# Fitting a helical minibinder to a bacterial stress responsive protein

A site built mostly from β-strands poses an awkward chemical problem for a helical binder: its side chains must fit closely over aromatic and aliphatic groups while accommodating the charges beside them. This was the surface presented by the target, a bacterial stress responsive protein.

Target sequence: MLKHIVLWKIKNEFQGVPKYQLIQEFKEKLERLPELISDIIHLQVFVNFEGEGEQFCDICLFSIHADRDSLKRYDAHPEHQKVLSFAKNIVTERRVVDALS

Starting minibinder, 67 residues: SNKEERNQFILNIMEIILDILVENPDLSKEYRQFLLAILQKVYRIAEESGDPELMEKIYELIKRKLS

Here is the predicted structure of the unmutated complex.
């Protein structure tokens, strides 16, 4: 199986919406993906509510896919692309780690 | 509480990264260095929190994964 980790930093504010609310909206959109995309075996979202000091990320996605081709289908899926379109408005940094296990 | 949520976030990220490192000894140098850098940053955040119970949980996690 392929483990997929994505780490994001989120803007402090976007169009009057505070960071906390942006993170919650993003989390909710990500958590709906397993019911919409069959290539997701498992998906968890982790949120860092106390972003002080040397914070390296605000929100993390952990997902499991069958293989690299399944991950590619997930990546290209229209529902995933909708979430990415939302995310590009609020994300300041994105880092990805993929590992077979 | 926000403290409990922060602590759970730290422990979850460290566990995932440790599992990847242990299960994939053949990771590229670049990916391994990236994962180690995240572990270091997360550990530093935990250390700066001044929460001895969190630090004990981190030590037990590392010990369990590397044994």
């Amino acid at each position: 199986m392929l483990k997929h980790i994505v780490l994001w930093k989120i803007k402090n504010e976007f169009q009057g919406v505070p960071k906390y609310q942006l993170i919650q909206e993003f989390k909710e959109k990500l958590e709906r993906l397993p019911e919409l995309i069959s290539d997701i075996i498992h998906l968890q979202v982790f949120v860092n509510f106390e972003g002080e000091g040397e914070q390296f990320c605000d929100i993390c996605l952990f997902s499991i896919h069958a293989d690299r081709d399944s991950l590619k289908r997930y990546d290209a899926h229209p529902e995933h692309q909708k979430v990415l379109s939302f995310a590009k408005n609020i994300v300041t940094e994105r880092r990805v780690v993929d590992a077979l296990s | 509480s926000n403290k409990e949520e922060r602590n759970q976030f730290i422990l979850n990220i460290m566990e995932i990264i440790l599992d990847i490192l242990v299960e994939n000894p053949d990771l590229s140098k670049e990916y391994r260095q990236f994962l180690l850098a995240i572990l270091q940053k997360v550990y530093r955040i935990a250390e700066e929190s001044g929460d001895p119970e969190l630090m004990e949980k981190i030590y037990e996690l590392i010990k369990r994964k590397l044994s």

All structures and binding outcomes here were predicted from computer models of the interface, and none was measured. Each variant carried one or two swaps and was compared with the parent sequence, meaning the best design at that point. The starting design could not be placed reliably on the target.

## Variant 1: I45A

Against the target, the I45A form was predicted to perform about on a par with the parent sequence. Trimming Ile45 in the binder's second helix removed hydrophobic bulk, but neither version settled into a convincing position, so there were no contacts to interpret. The swap was not kept.

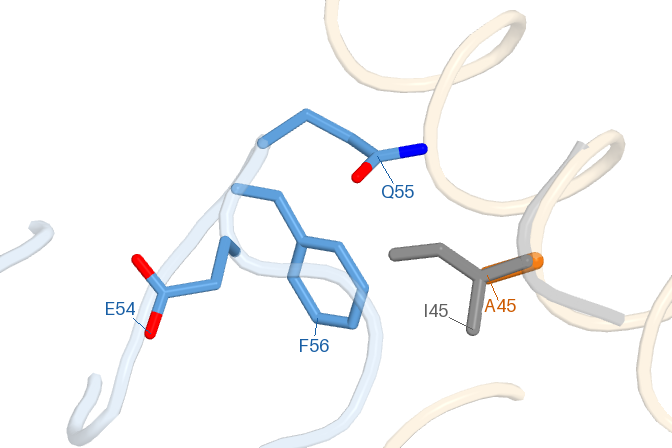
I45A near target Glu54, Gln55 and Phe56, with the old side chain in gray, the new one in orange and target residues in blue. Each close-up shows one of several predicted models, with close polar atoms joined by dashes; only those that persist from model to model count as bonds in the text.

## Variant 2: Y31D and I38V

In terms of predicted binding, Y31D with I38V was a large improvement over the parent sequence. The binder now had a defined position, with both helix 2 swaps at the interface. Its Asp31 formed a salt bridge with target Arg95 and lay against target Val97, while its Val38 met target Phe56.

A carboxylate offers arginine a charge partner that tyrosine cannot, and the shorter valine may have let the helix sit closer. The swaps came together, so neither could take the credit alone. Both were carried forward.

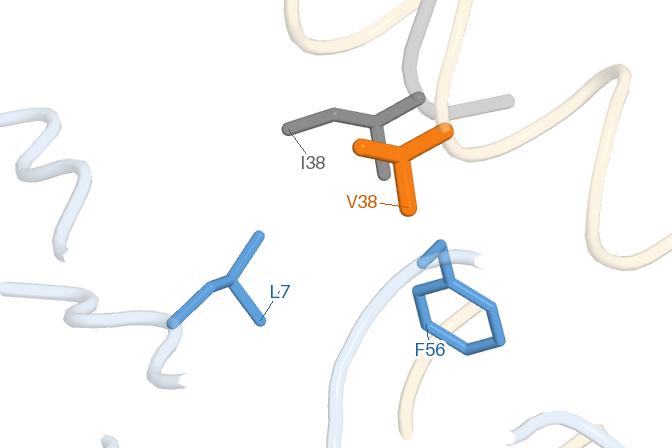
I38V beside target Leu7 and Phe56.

## Variant 3: L35V and K41R

Put simply, L35V with K41R made the modelled binder stick far less tightly. These helix 2 positions still touched target Val97 and Phe56, respectively. Elsewhere, binder Ile20 gained target Ile5, and binder Asn24 hydrogen-bonded to the backbone of target Leu100. However, binder Glu5, Phe9 and Asp31 lost their packing against target Phe49, Phe56 and Val97, respectively. Even conservative changes of shape may have disturbed the seating of both helices, and the pair was dropped.

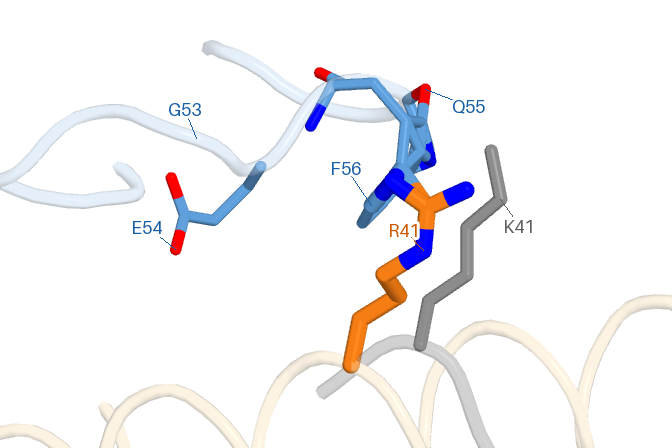
K41R beside target Gly53, Glu54, Gln55 and Phe56.

## Variant 4: I13V and I20S

Grafting I13V and I20S onto the parent sequence greatly loosened its predicted grip. In helix 1, binder Ile13 had rested against target Phe46 and Cys60, whereas valine only grazed Cys60. Binder position 20 made glancing contacts before and after. New contacts from binder Ile16 to target Ile5 and binder Asn24 to the target's Leu100 backbone apparently could not offset the lost hydrophobic surface. Neither swap was retained.

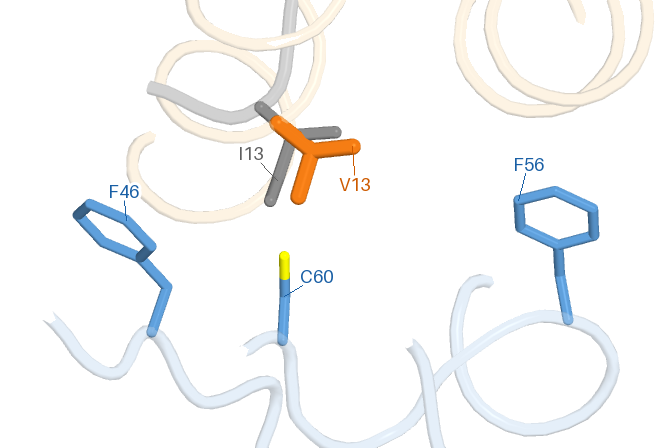
I13V with target Phe46, Phe56 and Cys60.

## Variant 5: I16V

The I16V form was computed to perform better against the target than the parent sequence. Like the isoleucine, valine at this helix 1 position lay against target Phe46 and Phe62. The differences appeared around it: binder Ile20 and Val38 gained packing with target Ile5 and Leu7, respectively, although binder Ile13 lost target Phe46. Removing a single carbon probably let the helices settle more evenly on the strands. This became the parent sequence.

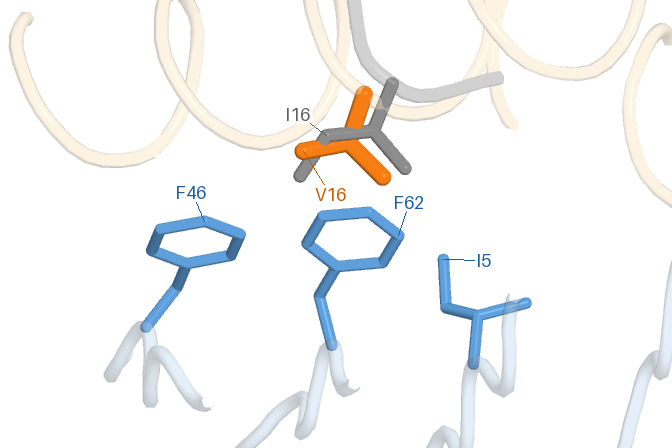
I16V among target Ile5, Phe46 and Phe62.

## Variant 6: V16P and K41G

For predicted binding, V16P with K41G was neither a clear gain nor a loss. Binder Pro16 kept target Phe62 but lost Phe46, and binder Gly41 only brushed target Phe56, where lysine had rested. Meanwhile binder Arg6, Ile20 and Glu23 picked up target Phe49, Ala99 and Ser101, respectively, which may have compensated. Proline and glycine usually destabilize helices, so I would read this tolerance cautiously. The parent sequence stayed.

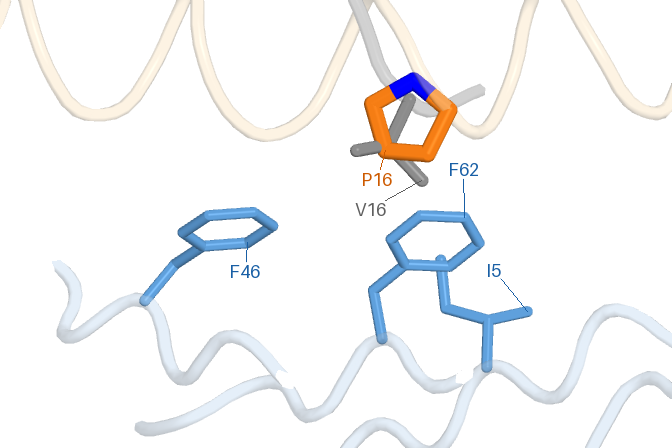
V16P with target Ile5, Phe46 and Phe62.

## Variant 7: E5Y and L35W

E5Y with L35W was predicted to make the binder stick less tightly. It adopted a different pose. In helix 1, Glu5 had leaned on target Phe49, whereas the tyrosine lay against target Gln44 and made backbone-involving hydrogen bonds with target Gln44 and Val45. Binder Trp35 reached target Leu7 as well as Val97. The bulky rings found partners, but perhaps at the expense of a better overall arrangement, and both were discarded.

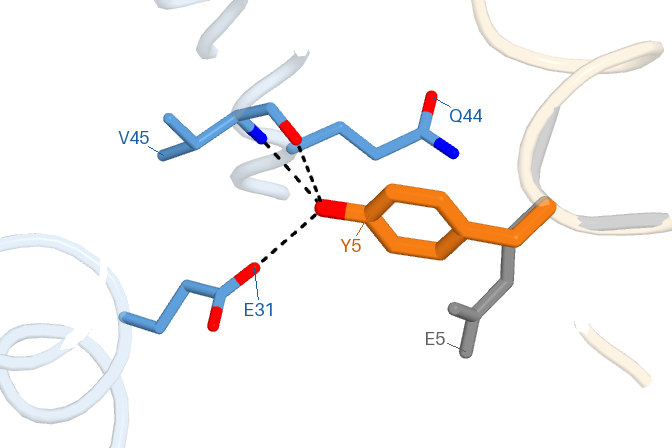
E5Y near target Glu31, Gln44 and Val45, with the old binder laid onto the new pose.

## Variant 8: K41N

Introducing K41N into the parent sequence sharply loosened its computed grip. Both lysine and asparagine lay against target Phe56, so the contacts did not explain the loss. A short polar amide may suit an aromatic face less well than lysine's methylene chain, but length alone seems an unlikely explanation, since glycine had been tolerated alongside V16P. The binder kept Lys41.

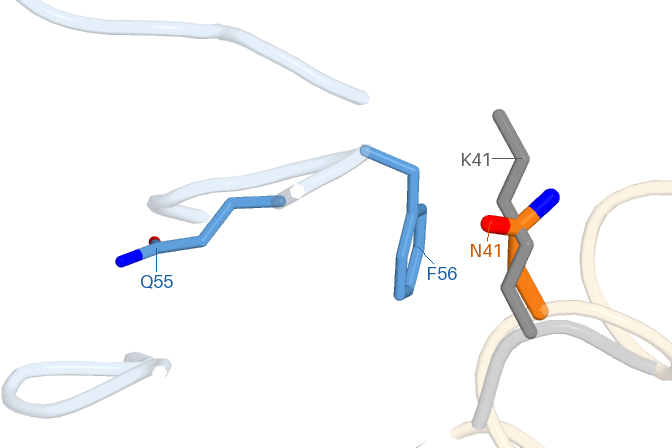
K41N beside target Gln55 and Phe56.

## Variant 9: E5D and I17T

Against the target, the form carrying E5D and I17T was expected to perform about as well as the parent sequence. The shorter Asp5 of the binder retained only a light touch on target Phe49, and binder position 17 skimmed target Ile5 as either isoleucine or threonine. Both helix 1 contacts seemed peripheral, and neither swap was adopted.

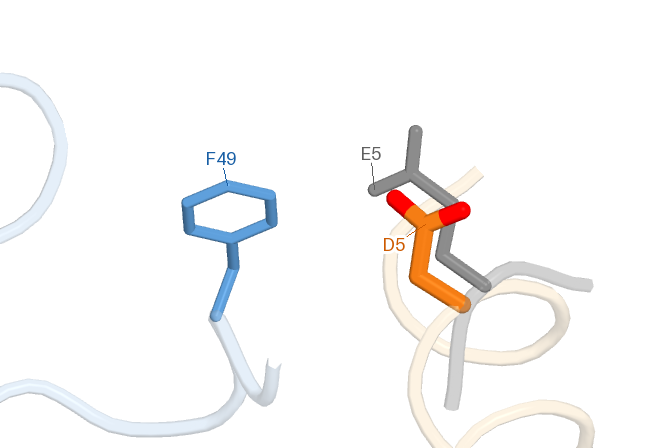
E5D next to target Phe49.

## Variant 10: I13D and I17L

In terms of modelled binding, I13D with I17L was a large step backward. Binder Ile13 had sat against target Cys60, with binder Ile17 just reaching target Ile5, but the variant could no longer be positioned reliably. The cost of burying a carboxylate on a nonpolar patch makes the aspartate the likelier cause, though it was not tested alone. The pair was rejected.

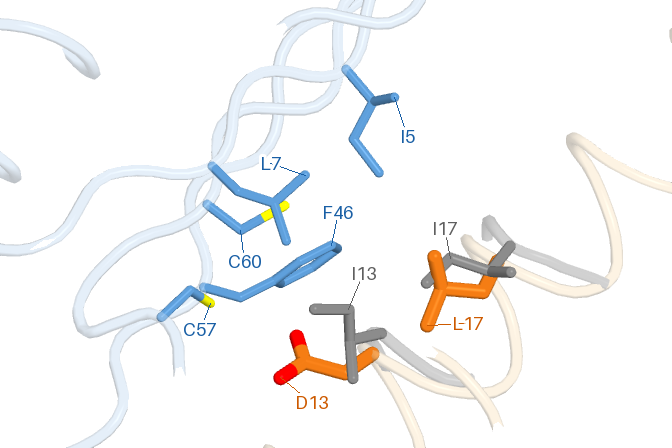
I13D and I17L near target Ile5, Leu7, Phe46, Cys57 and Cys60, with the variant laid onto the earlier design's pose.

## Variant 11: I20V and Q40K

In short, I20V with Q40K made the binder stick far less tightly in the prediction. Binder Ile20 had covered target Lys3 and Ile5, while the valine, in a different pose, only skimmed target Val97, Asp98 and Ala99. Position 40 in helix 2 had no lasting target contact in either form. Lost reach at position 20 was a plausible cause, although the added charge could also have mattered. Neither swap survived.

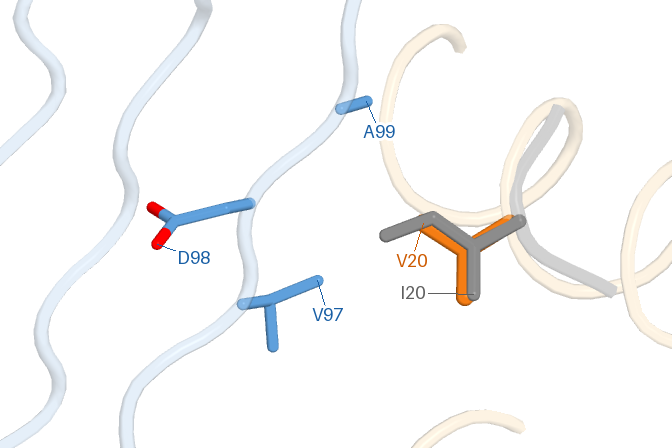
I20V near target Val97, Asp98 and Ala99, with the old binder superposed on the new pose.

## Variant 12: F9M and E23D

Grafting F9M and E23D onto the parent sequence greatly weakened its predicted hold. In helix 1, Phe9 had spanned target Phe46, Val47, Asn48 and Cys57, and methionine kept only Phe46. Binder Glu23 had formed a salt bridge with target Lys3, whereas the shorter aspartate merely brushed target Ser101. The pose shifted too, separating binder Val16 from target Phe46 and binder Ile45 from target Phe56. Either swap could have contributed, and both were dropped.

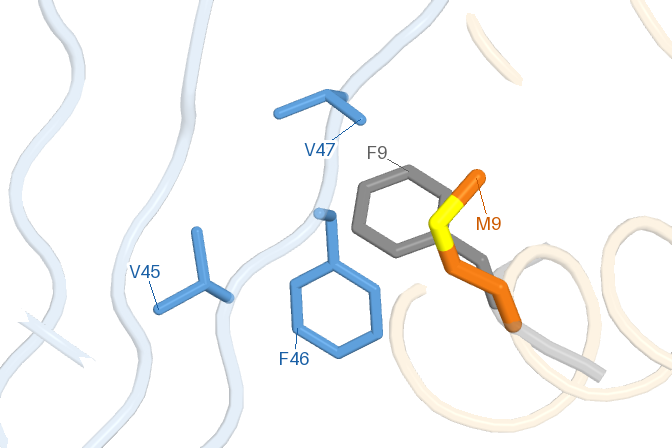
F9M near target Val45, Phe46 and Val47, with the old binder laid onto the new pose.

## Variant 13: D19S and D31Q

The form with D19S and D31Q was predicted to perform far worse than the parent sequence. Position 19 in helix 1 hardly touched target Lys3 either way. Binder Gln31 still lay against target Val97, but its neutral amide could not preserve the salt bridge with target Arg95. That lost pairing was the most evident explanation, though removing the charge near target Lys3 may have added to it. Both aspartates stayed.

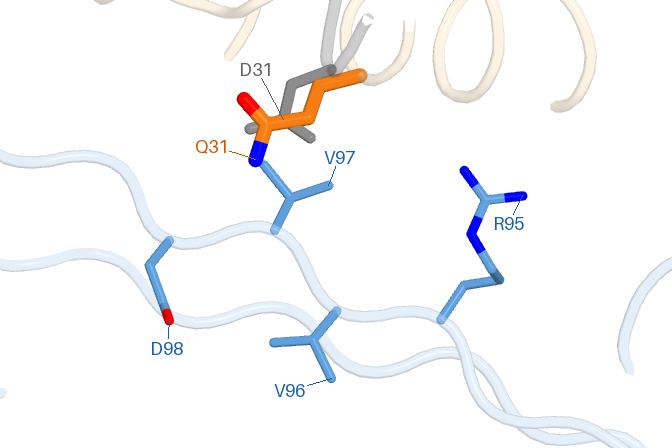
D31Q beside target Arg95, Val96, Val97 and Asp98.

## Variant 14: E5P

For computed binding, E5P was essentially neither a gain nor a loss. Proline made only marginal contact with target Phe49, where glutamate had rested. As with the aspartate earlier, weakening this contact seemed to cost little, and proline is generally easier to accommodate near the start of a helix. The parent sequence was unchanged.

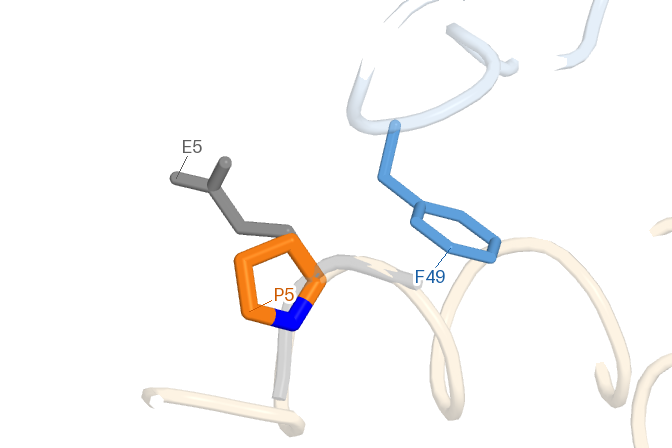
E5P next to target Phe49.

## Variant 15: R6L and I13L

Put simply, R6L with I13L made the modelled binder stick much less tightly. Binder position 6 had no persistent target partner before or after. Binder Leu13 met target Phe46 instead of Cys60, and in the shifted pose binder Phe9 lost target Val47 and Asn48, while binder Asn12 lost target Phe46. Leucine matches isoleucine in size, so its different branching may have displaced helix 1. The pair was set aside.

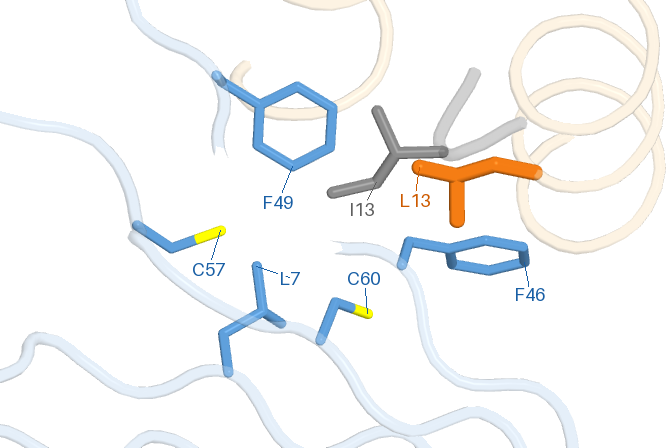
I13L among target Leu7, Phe46, Phe49, Cys57 and Cys60.

## Variant 16: F9M

Placing F9M alone in the parent sequence greatly loosened its predicted grip. Methionine again kept target Phe46 while giving up Val47, Asn48 and Cys57. This swap was therefore enough for a large loss without E23D, probably because a narrow, flexible chain could not cover the surface spanned by a flat ring. The binder kept Phe9.

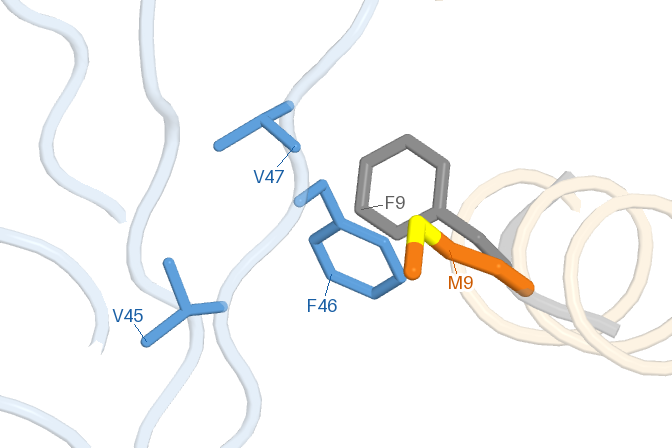
F9M beside target Val45, Phe46 and Val47, with the old binder superposed on the new pose.

## Variant 17: N24S and A37D

Against the target, the form with N24S and A37D was predicted to perform better than the parent sequence. In the binder's loop, Asn24 had rested on target Ala99, whereas serine hydrogen-bonded to the backbone of target Leu100. Position 37 in helix 2 made no consistent target contact as alanine or aspartate.

A small hydroxyl may suit that stretch of backbone, though asparagine had made such a bond in some poorer variants, and the new charge could also have helped. Both swaps were kept.

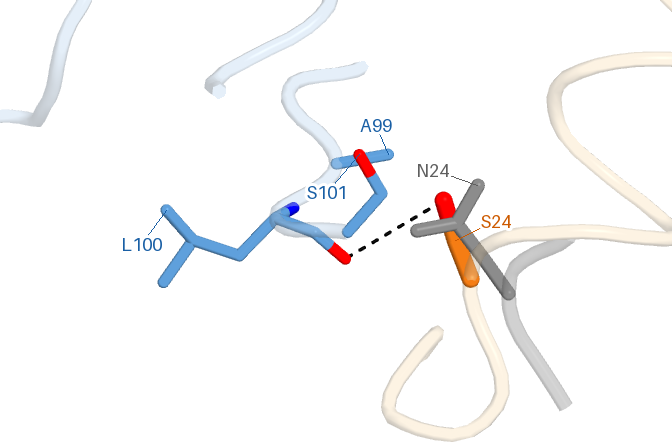
N24S beside target Ala99, Leu100 and Ser101.

## The final design: I16V, N24S, Y31D, A37D and I38V

Variant 17 was the best overall, with a confidently modelled interface and far better predicted binding than the starting design.

Final sequence: SNKEERNQFILNIMEVILDILVESPDLSKEDRQFLLDVLQKVYRIAEESGDPELMEKIYELIKRKLS

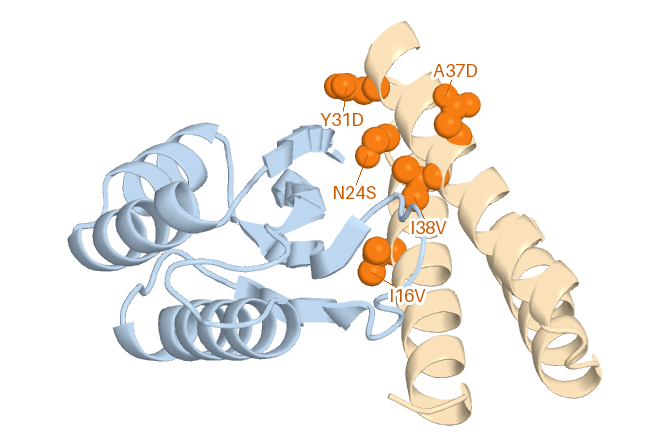
The whole final complex, with the target in pale blue, the binder in pale orange and side chains that differ from the start as orange spheres.

## What this target wants from a binder

The predictions favored closely fitted hydrophobic side chains along helix 1: an aromatic ring at position 9 against target Phe46 and its neighbors, and a compact valine at 16 against target Phe46 and Phe62. Isoleucine appeared preferable at binder position 13, by target Cys60, and at 20, by target Lys3 and Ile5, though that evidence came from paired swaps. On helix 2, binder Val38, Lys41, Val42 and Ile45 gathered around target Phe56, while binder Phe34 and Leu35 covered target Val97.

Around this core, the favored design paired acids with the target's basic residues, binder Asp31 with target Arg95 and binder Glu23 with target Lys3, and placed a small hydrogen-bonding serine at position 24. Binder position 5 was comparatively forgiving, accepting aspartate or proline.

The predictions argued most directly against methionine at binder position 9 and asparagine at 41. Paired swaps also cautioned against charging or reshaping position 13, shortening 20, neutralizing 31, and adding large rings at 5 and 35 together. Chemical similarity was a poor guide here, since swaps that looked conservative accompanied both gains and large losses in predicted binding.